Nanobody design against a VRR-NUC domain

The site on this VRR-NUC domain-containing protein from Methylocucumis oryzae poses a mixed chemical problem. Its helices present leucine and aromatic side chains among acidic, basic and neutral polar ones, so a binder has to cover greasy surface without leaving buried charges unpaired.

Target sequence: MPKQSEHDEQKLFFTWVRLQYPSIPVFAIPNGGHRHVITAKKLKAEGVLAGVPDIFVADGNPGLFIEMKAKKGQVSEHQKSMIEWLNKMGYQVKVCFGFDEARACVVEYLK

Starting nanobody (VHH, 112 residues): EVQLVESGGGLVQAGGSLRLSCVASGIDIKDDIMAWYRQPPGNERDWVATITKSKTYYADSVKGRFTVSRDNAKNTLYLQMNSLEPEDTATYYCWDDDEFIWGQGTLVTVSS

This is the structural model for those sequences.
């Protein structure tokens, strides 16, 4: 039952957003987990920054970051620090629990 | 050849109901992620509803009035539209996300 993953919700979101707003670049930001020590070290060396949200809506005004969580997911301390930093730089950052919340965040942001 | 064909559109007065059908051929739609979108005249395409293997999702503007469902035996996706309003006037399209295909659309006109 709780195996409905962030992946499933994120897939639904990308299908919807790309069909609904085809003129806006919206893309995933891979923030690799520490599955393998070598992979994690390589990603960090290549510029992966801990806590960066999963999704960016690049509409140019100035942009919306979305952290996608399954219903029981929690925001880590790295994520909280990154959200604060991105907000300080002028970006909106929203933590969304599932497709419906992420969709609503995008709709409100693009008003 | 893989096809989605919508039907069931027409002219209806406000407050009325329509049931749209989307018949698939060349594929089996069982468990596919499928959706309804609509394009009002002169406006952009808007999401209406999505069905997955286990869940349905609805745009706020249609929640409680529209119901998406699927009949696997008939290989058909449905959209039951109740309490229709003039703002629901649009061409309605069926989308299969697993096959990345659109139907041709069916026009719904809701008169006041």
């Amino acid at each position: 039952m709780p195996k409905q993953s962030e992946h499933d919700e994120q897939k639904l979101f990308f299908t919807w957003v790309r069909l609904q707003y085809p003129s806006i670049p919206v893309f995933a930001i891979p923030n690799g987990g520490h599955r393998h020590v070598i992979t994690a070290k390589k990603l960090k060396a290549e510029g992966v920054l801990a806590g960066v949200p999963d999704i960016f809506v690049a509409d140019g005004n100035p942009g919306l970051f979305i952290e996608m969580k399954a219903k029981k997911g929690q925001v880590s301390e790295h994520q909280k620090s990154m959200i604060e930093w991105l907000n300080k730089m002028g970006y909106q950052v929203k933590v969304c629990f599932g497709f419906d919340e992420a969709r609503a965040c995008v709709v409100e942001y693009l008003k | 050849e893989v096809q989605l064909v919508e039907s069931g559109g027409g002219l209806v007065q406000a407050g009325g109901s329509l049931r749209l059908s989307c018949v698939a051929s060349g594929i089996d739609i069982k468990d596919d992620i499928m959706a309804w979108y609509r394009q009002p005249p002169g406006n952009e395409r808007d999401w209406v509803a999505t069905i997955t293997k286990s869940k349905t999702y609805y745009a706020d503007s249609v929640k409680g009035r529209f119901t998406v469902s699927r009949d696997n035996a008939k290989n058909t996706l449905y959209l039951q539209m109740n309490s229709l309003e003039p703002e629901d006037t649009a061409t309605y399209y069926c989308w299969d996300d697993d096959e990345f295909i659109w139907g041709q659309g069916t026009l719904v006109t809701v008169s006041s």

Every structure here is computed, and every statement about binding is inferred from those models, with nothing measured. Residues are numbered sequentially along each chain, without an antibody numbering scheme.

In the starting model, the binder's Tyr37, Trp95 and Trp102 surround target Leu19. Binder Trp47 lies against the target's Trp16, Phe99 and Arg103, and binder residues 45 to 47 hydrogen-bond to target Gln20. This design is the current lead at the outset, and each variant makes two swaps in whichever binder holds that place.

1. T52V with Y57G, both in CDR2, is predicted to bind much more weakly. In the current lead, Thr52 and Tyr57 both rest on target Leu12, and the tyrosine also reaches target Phe99. The variant has no reliable pose. Valine preserves threonine's shape, whereas glycine removes a whole side chain, so lost hydrophobic cover at 57 is the likelier cause.

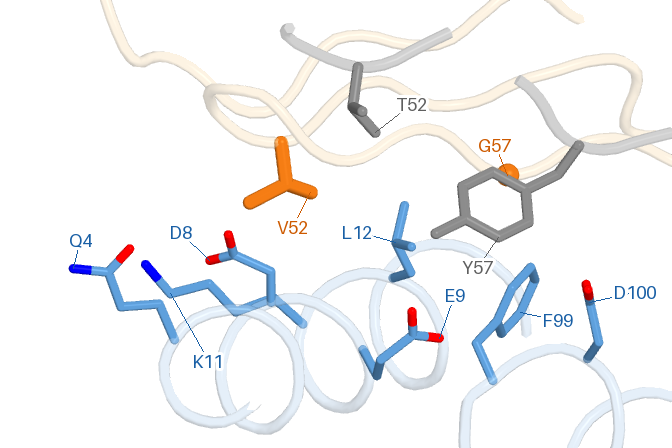
Y57G and T52V near target Leu12 and Phe99, with old side chains gray, new ones orange and target residues blue. Each close-up shows one of several predicted models, with close polar atoms joined by dashes; the text follows the consensus of the predictions, so the two can differ.

2. Y58Q in CDR2 and D97Y in CDR3 are predicted to weaken binding greatly. Binder Tyr58 only grazes target Arg103, while binder Asp97 sits against target Thr15 and hydrogen-bonds to it. The model cannot place the variant with confidence. A bulky ring may be a poor substitute for that small carboxylate, though either swap could be responsible.

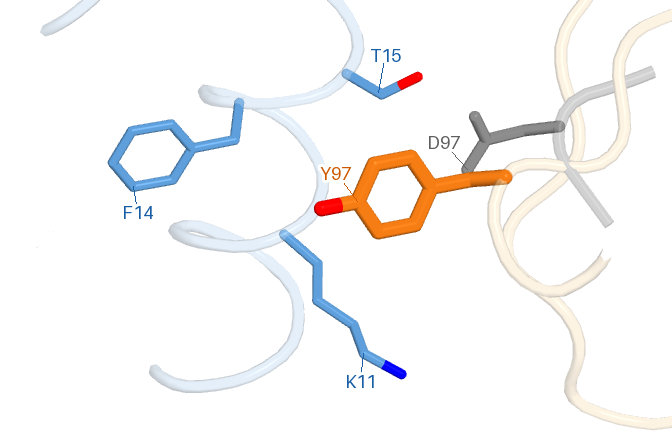
D97Y beside target Lys11, Phe14 and Thr15.

3. With I33H in CDR1 and Y57H, the modelled interaction gets much weaker. Binder Ile33 normally lies against target Lys11 and Leu12, so both swaps put a polar ring next to the same leucine. No dependable pose emerges, plausibly because histidine covers nonpolar surface poorly.

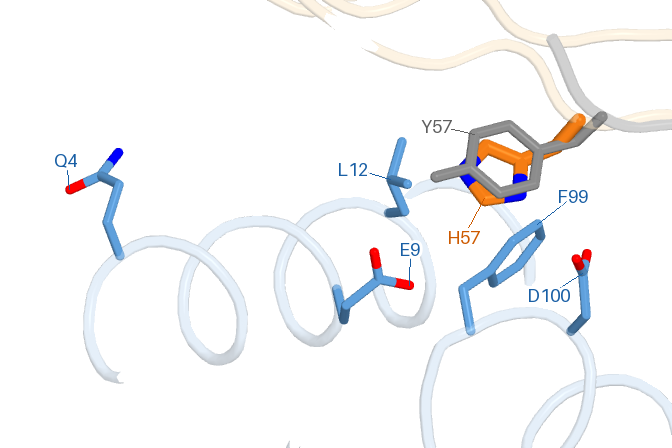
Y57H near target Leu12 and Phe99.

4. K55T in CDR2 with Y57F leaves predicted binding about the same. The binder's Phe57 keeps the contacts with target Leu12 and Phe99 and adds target Asp100, suggesting that the tyrosine hydroxyl is dispensable. Thr55 only brushes target Gln4, which the lysine lay against, and binder Lys63 gains a salt bridge to target Asp100. Neither swap is kept.

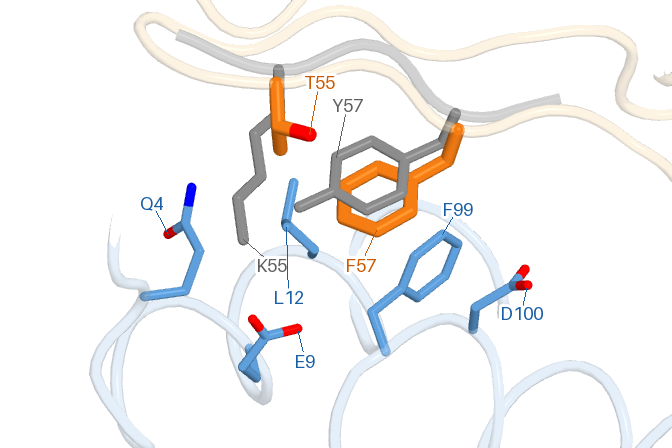
Y57F and K55T near target Gln4, Leu12, Phe99 and Asp100.

5. The CDR2 pair T50K and K55I is predicted to bind far more weakly. Binder Thr50 sits at the edge of target Leu12, and binder Lys55 contacts target Gln4. The variant's position is uncertain, but moving a positive charge from 55 to 50 may force it into greasy surroundings.

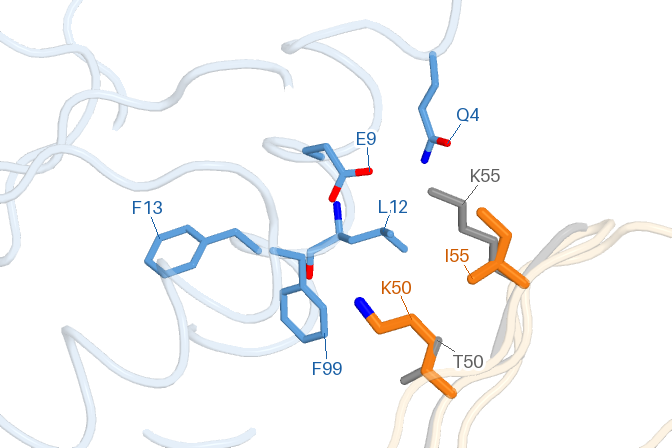
K55I and T50K, with the variant laid onto the earlier design's pose, near target Gln4, Leu12 and Phe99.

6. I33L plus D97Y is predicted to weaken binding sharply. Leucine retains the hydrocarbon character that Ile33 offers target Lys11 and Leu12, while tyrosine again replaces the carboxylate facing target Thr15. There is no trustworthy pose to inspect, but a second large loss with D97Y points toward that swap.

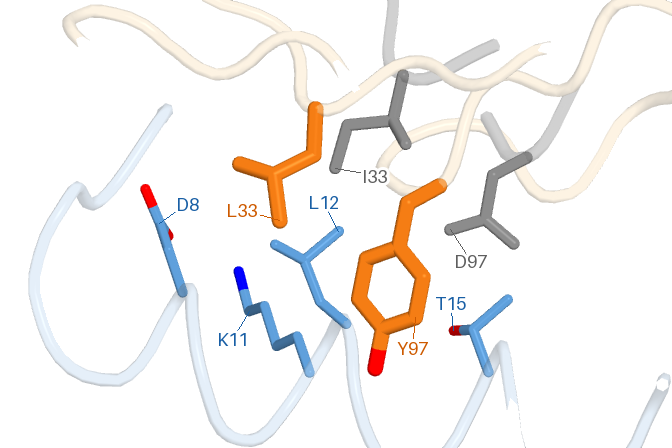
D97Y and I33L near target Lys11, Leu12 and Thr15.

7. The modelled interaction is also much weaker with I33T and D97F. Threonine offers target Leu12 less nonpolar surface than isoleucine does, and phenylalanine cannot form the aspartate's hydrogen bond with target Thr15. Both may matter, and the model finds no clear binding arrangement.

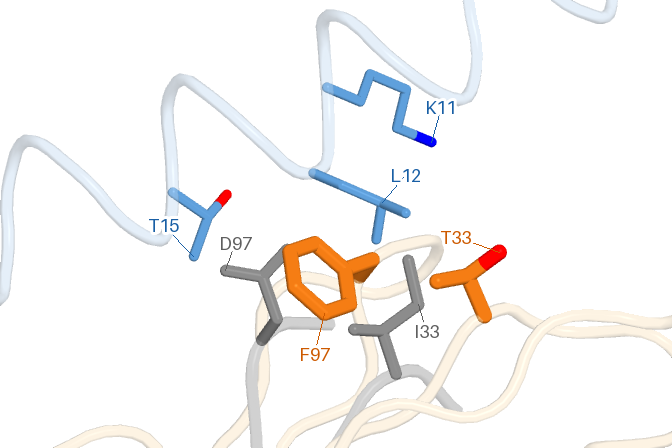
D97F and I33T beside target Lys11, Leu12 and Thr15.

8. Y57K with Y58N is predicted to bind more weakly. The binder loses two neighboring rings, one on target Leu12 and Phe99 and one just within reach of target Arg103. Its placement becomes unreliable, perhaps because a charge at 57 is ill suited to the hydrophobic pair.

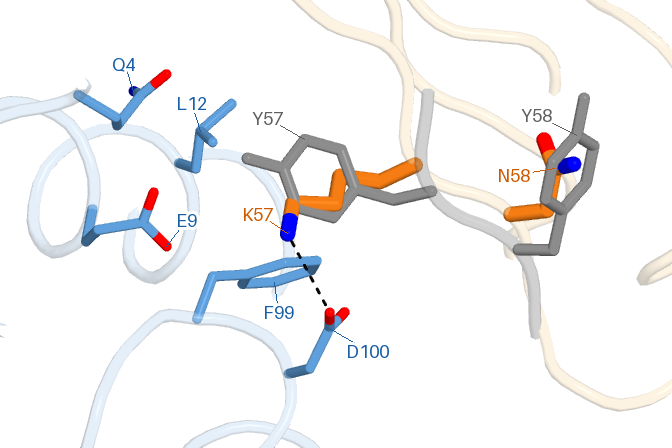
Y57K and Y58N near target Leu12, Phe99 and Asp100.

9. Combining Y58I and D97P is predicted to weaken binding severely. Proline has no polar side chain for target Thr15 and could distort CDR3, while isoleucine replaces the ring near target Arg103. With the pose unresolved, these effects cannot be separated.

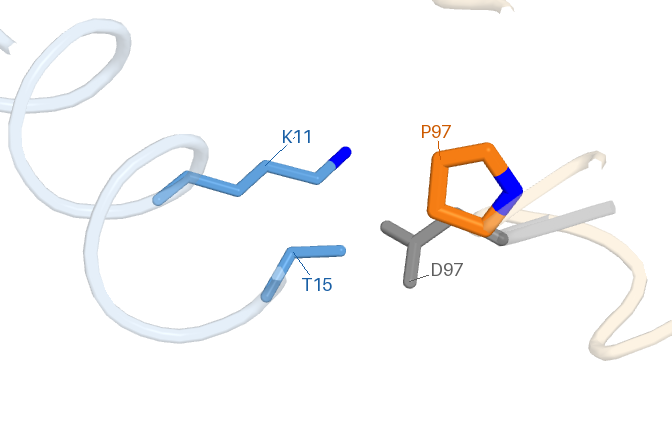
D97P beside target Lys11 and Thr15.

10. I33F and Y57F make no appreciable difference to the modelled interaction. Binder Phe33 holds target Lys11 and Leu12 and extends to target Asp8, while Phe57 again meets target Leu12, Phe99 and Asp100. Both positions appear to accept a nonpolar ring, but the added contacts bring no net gain and the current lead stands.

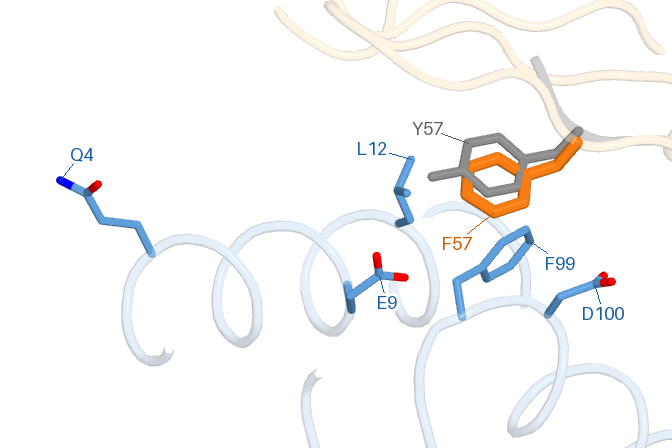
Y57F near target Leu12, Phe99 and Asp100.

11. The variant carrying I33Q and D97G is predicted to bind much more weakly. Glutamine brings a polar amide to the position facing target Leu12, and glycine leaves no side chain for target Thr15. No convincing pose remains. Since glycine adds no bulk, crowding alone is unlikely to explain the run of losses involving 97.

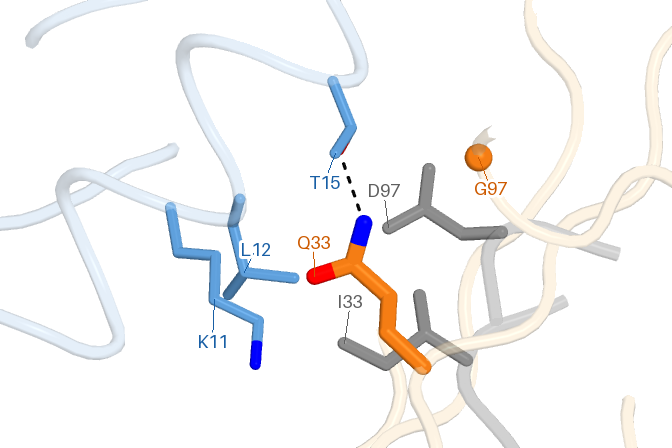
I33Q and D97G near target Lys11, Leu12 and Thr15.

12. With T50N and D97T, the modelled interaction gets weaker. Asparagine makes the binder more polar at the edge of target Leu12. Threonine at 97 could in principle still hydrogen-bond to target Thr15, yet the pose is doubtful, which hints that the aspartate's charge matters.

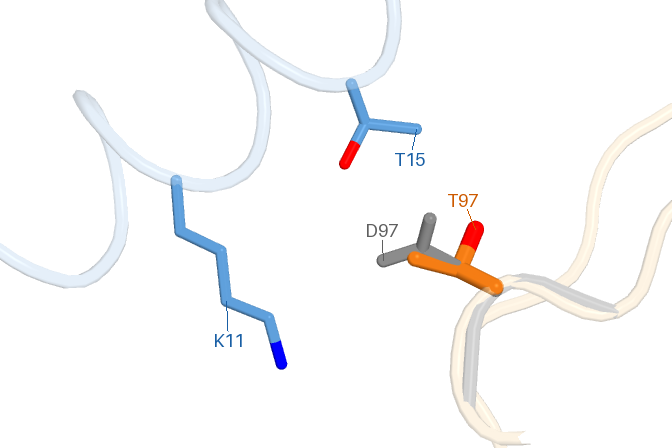
D97T, with the variant laid onto the earlier design's pose, beside target Lys11 and Thr15.

13. T50I together with Y58W is predicted to weaken binding. Both swaps enlarge binder residues that make only glancing contact, with target Leu12 and Arg103 respectively. The variant cannot be positioned reliably, and those faint contacts do not explain the loss.

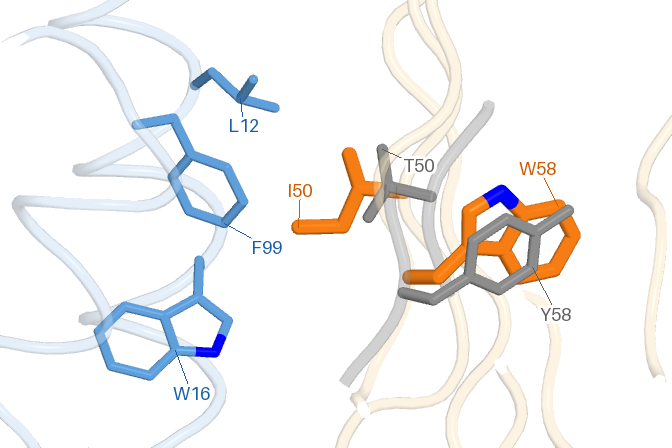
T50I and Y58W near target Leu12, Trp16 and Phe99.

14. For T52S with Y57R, the modelled interaction gets far weaker. Serine removes a methyl group beside target Leu12, and arginine puts a charge where tyrosine covers that leucine and target Phe99. The complex has no well-defined pose, consistent with position 57 needing a hydrophobic side chain.

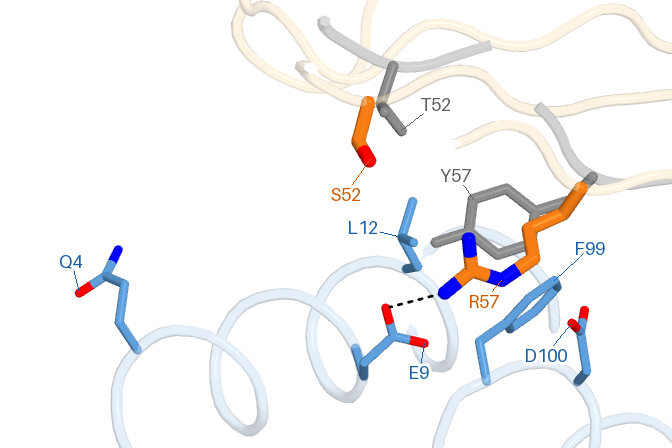
Y57R and T52S near target Glu9, Leu12 and Phe99.

15. I33L with T50L is predicted to bind about as tightly as the current lead. Binder Leu33 keeps target Leu12 and trades target Lys11 for Thr15, Leu50 reaches target Phe99, and binder Tyr37 gains a hydrogen bond to the backbone of target Trp16. Meanwhile binder Lys55 leaves target Gln4 and binder Asp97 loses target Thr15, so the gains and losses seem to cancel. The swaps are not adopted, but the tolerance of Leu33 adds to the case against D97Y in variant 6.

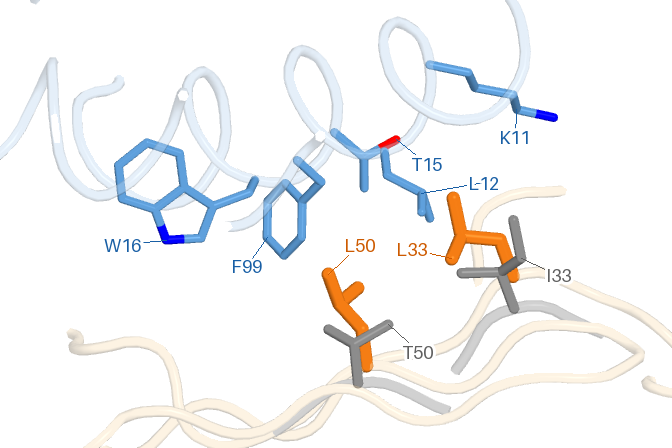
I33L and T50L near target Leu12, Thr15, Trp16 and Phe99.

16. K55R with Y57V is predicted to bind more tightly. Where Lys55 lay against target Gln4, Arg55 forms salt bridges with target Glu9 and Asp100, and Val57 maintains contact with target Leu12 and Phe99. Binder Thr50 closes onto target Leu12 as Ile33 and Thr52 ease away from it, and binder Arg45 loses its backbone hydrogen bond to target Gln20. Arginine's broad charged tip suits the two acids, and the smaller valine may give it room, though neither swap is tested alone. This variant becomes the current lead.

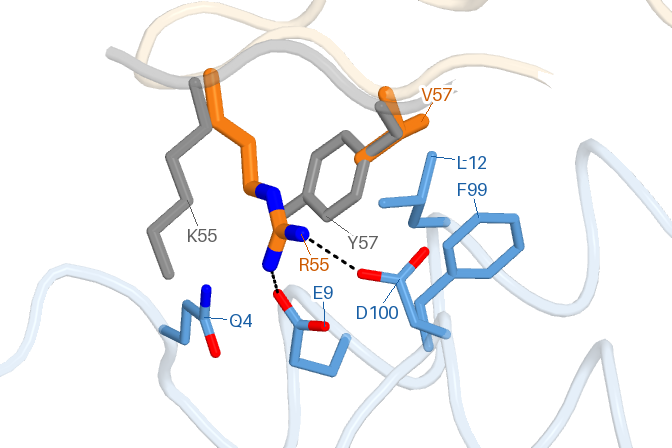
Y57V and K55R near target Glu9, Leu12, Phe99 and Asp100.

17. Adding T52W and the CDR3 swap F100K is predicted to strengthen binding. Thr52 only skims target Leu12 in the current lead, whereas Trp52 spreads across target Asp8, Lys11 and Leu12. Binder Ile33 regains that leucine while Thr50 and Val57 give it up, and binder Arg55 keeps target Glu9 but loses Asp100. The binder's residue 100 has no consistent target contact before or after, so the broad indole is the likelier source of the gain, although an indirect effect of the lysine is possible. Both swaps carry forward into the current lead.

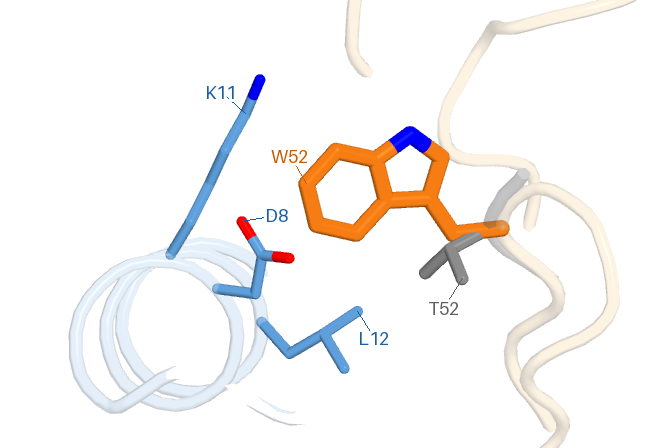
T52W beside target Asp8, Lys11 and Leu12.

18. R55Y and D97N are predicted to weaken binding substantially. Tyrosine cannot form the arginine's salt bridge with target Glu9, and asparagine preserves the shape facing target Thr15 but removes the charge. The model no longer settles on a pose, and either lost charge could account for that.

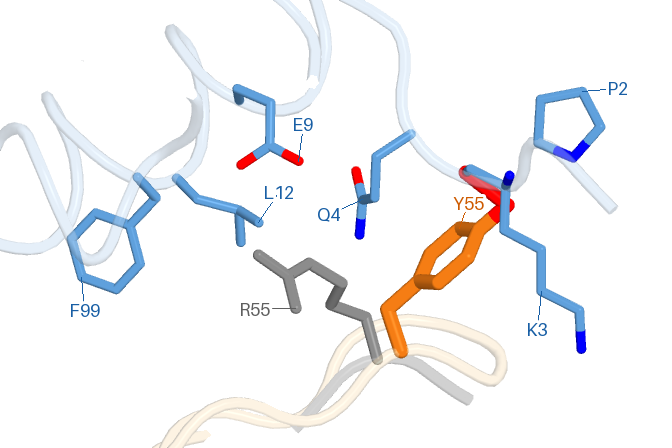
R55Y near target Gln4, Glu9 and Leu12.

19. With S54D in CDR2 and D97E, the modelled interaction is essentially unchanged. Binder position 54 makes no regular target contact with either side chain. Glu97 still rests on target Thr15 but drops the hydrogen bond, and binder Arg55 picks up target Gln4. An acid at 97 may therefore matter more than that particular bond. The current lead is retained.

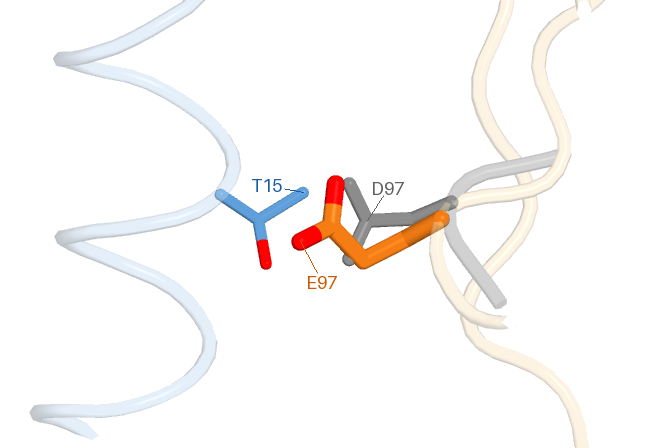
D97E beside target Thr15.

The best design is variant 17, which carries T52W, K55R, Y57V and F100K. It is predicted to bind much more tightly than the starting nanobody, although confidence in its modelled interface is only moderate.

Final sequence: EVQLVESGGGLVQAGGSLRLSCVASGIDIKDDIMAWYRQPPGNERDWVATIWKSRTVYADSVKGRFTVSRDNAKNTLYLQMNSLEPEDTATYYCWDDDEKIWGQGTLVTVSS

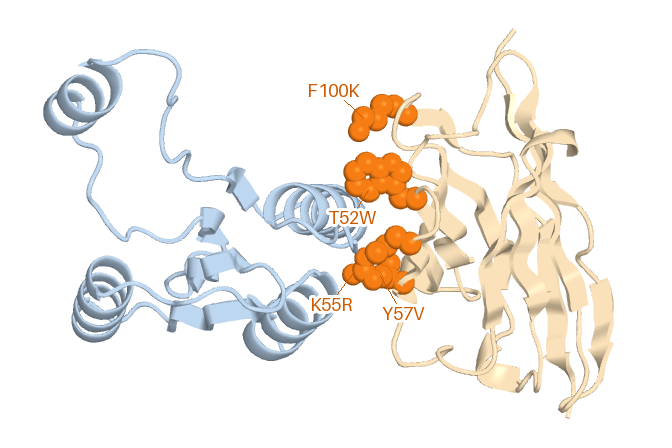
The final complex, with the target pale blue, the binder pale orange and side chains that differ from the start as orange spheres.

The predictions favor a hydrophobic center with charged partners at its edges. The best design retains binder Tyr37, Trp95 and Trp102 around target Leu19, Trp47 against target Trp16, Phe99 and Arg103, and hydrogen bonds from Asp46 and the Trp47 backbone to target Gln20. Binder Asp60 also forms a salt bridge with target Arg103. None of these positions is varied, so their importance rests on modelled contacts alone.

In the binder's loops, the models favor a nonpolar residue at 33 and tryptophan at 52 over target Lys11 and Leu12, arginine at 55 facing target Glu9, and a hydrophobic residue at 57 against target Phe99, where valine suffices. Position 97, beside target Thr15, appears to want an acid, since every neutral replacement accompanies weaker predicted binding. The predictions also argue against polar residues at 33, glycine, histidine or a positive charge at 57, lysine or asparagine at 50, and replacing Tyr58, with the caution that each preference comes from swaps made in pairs.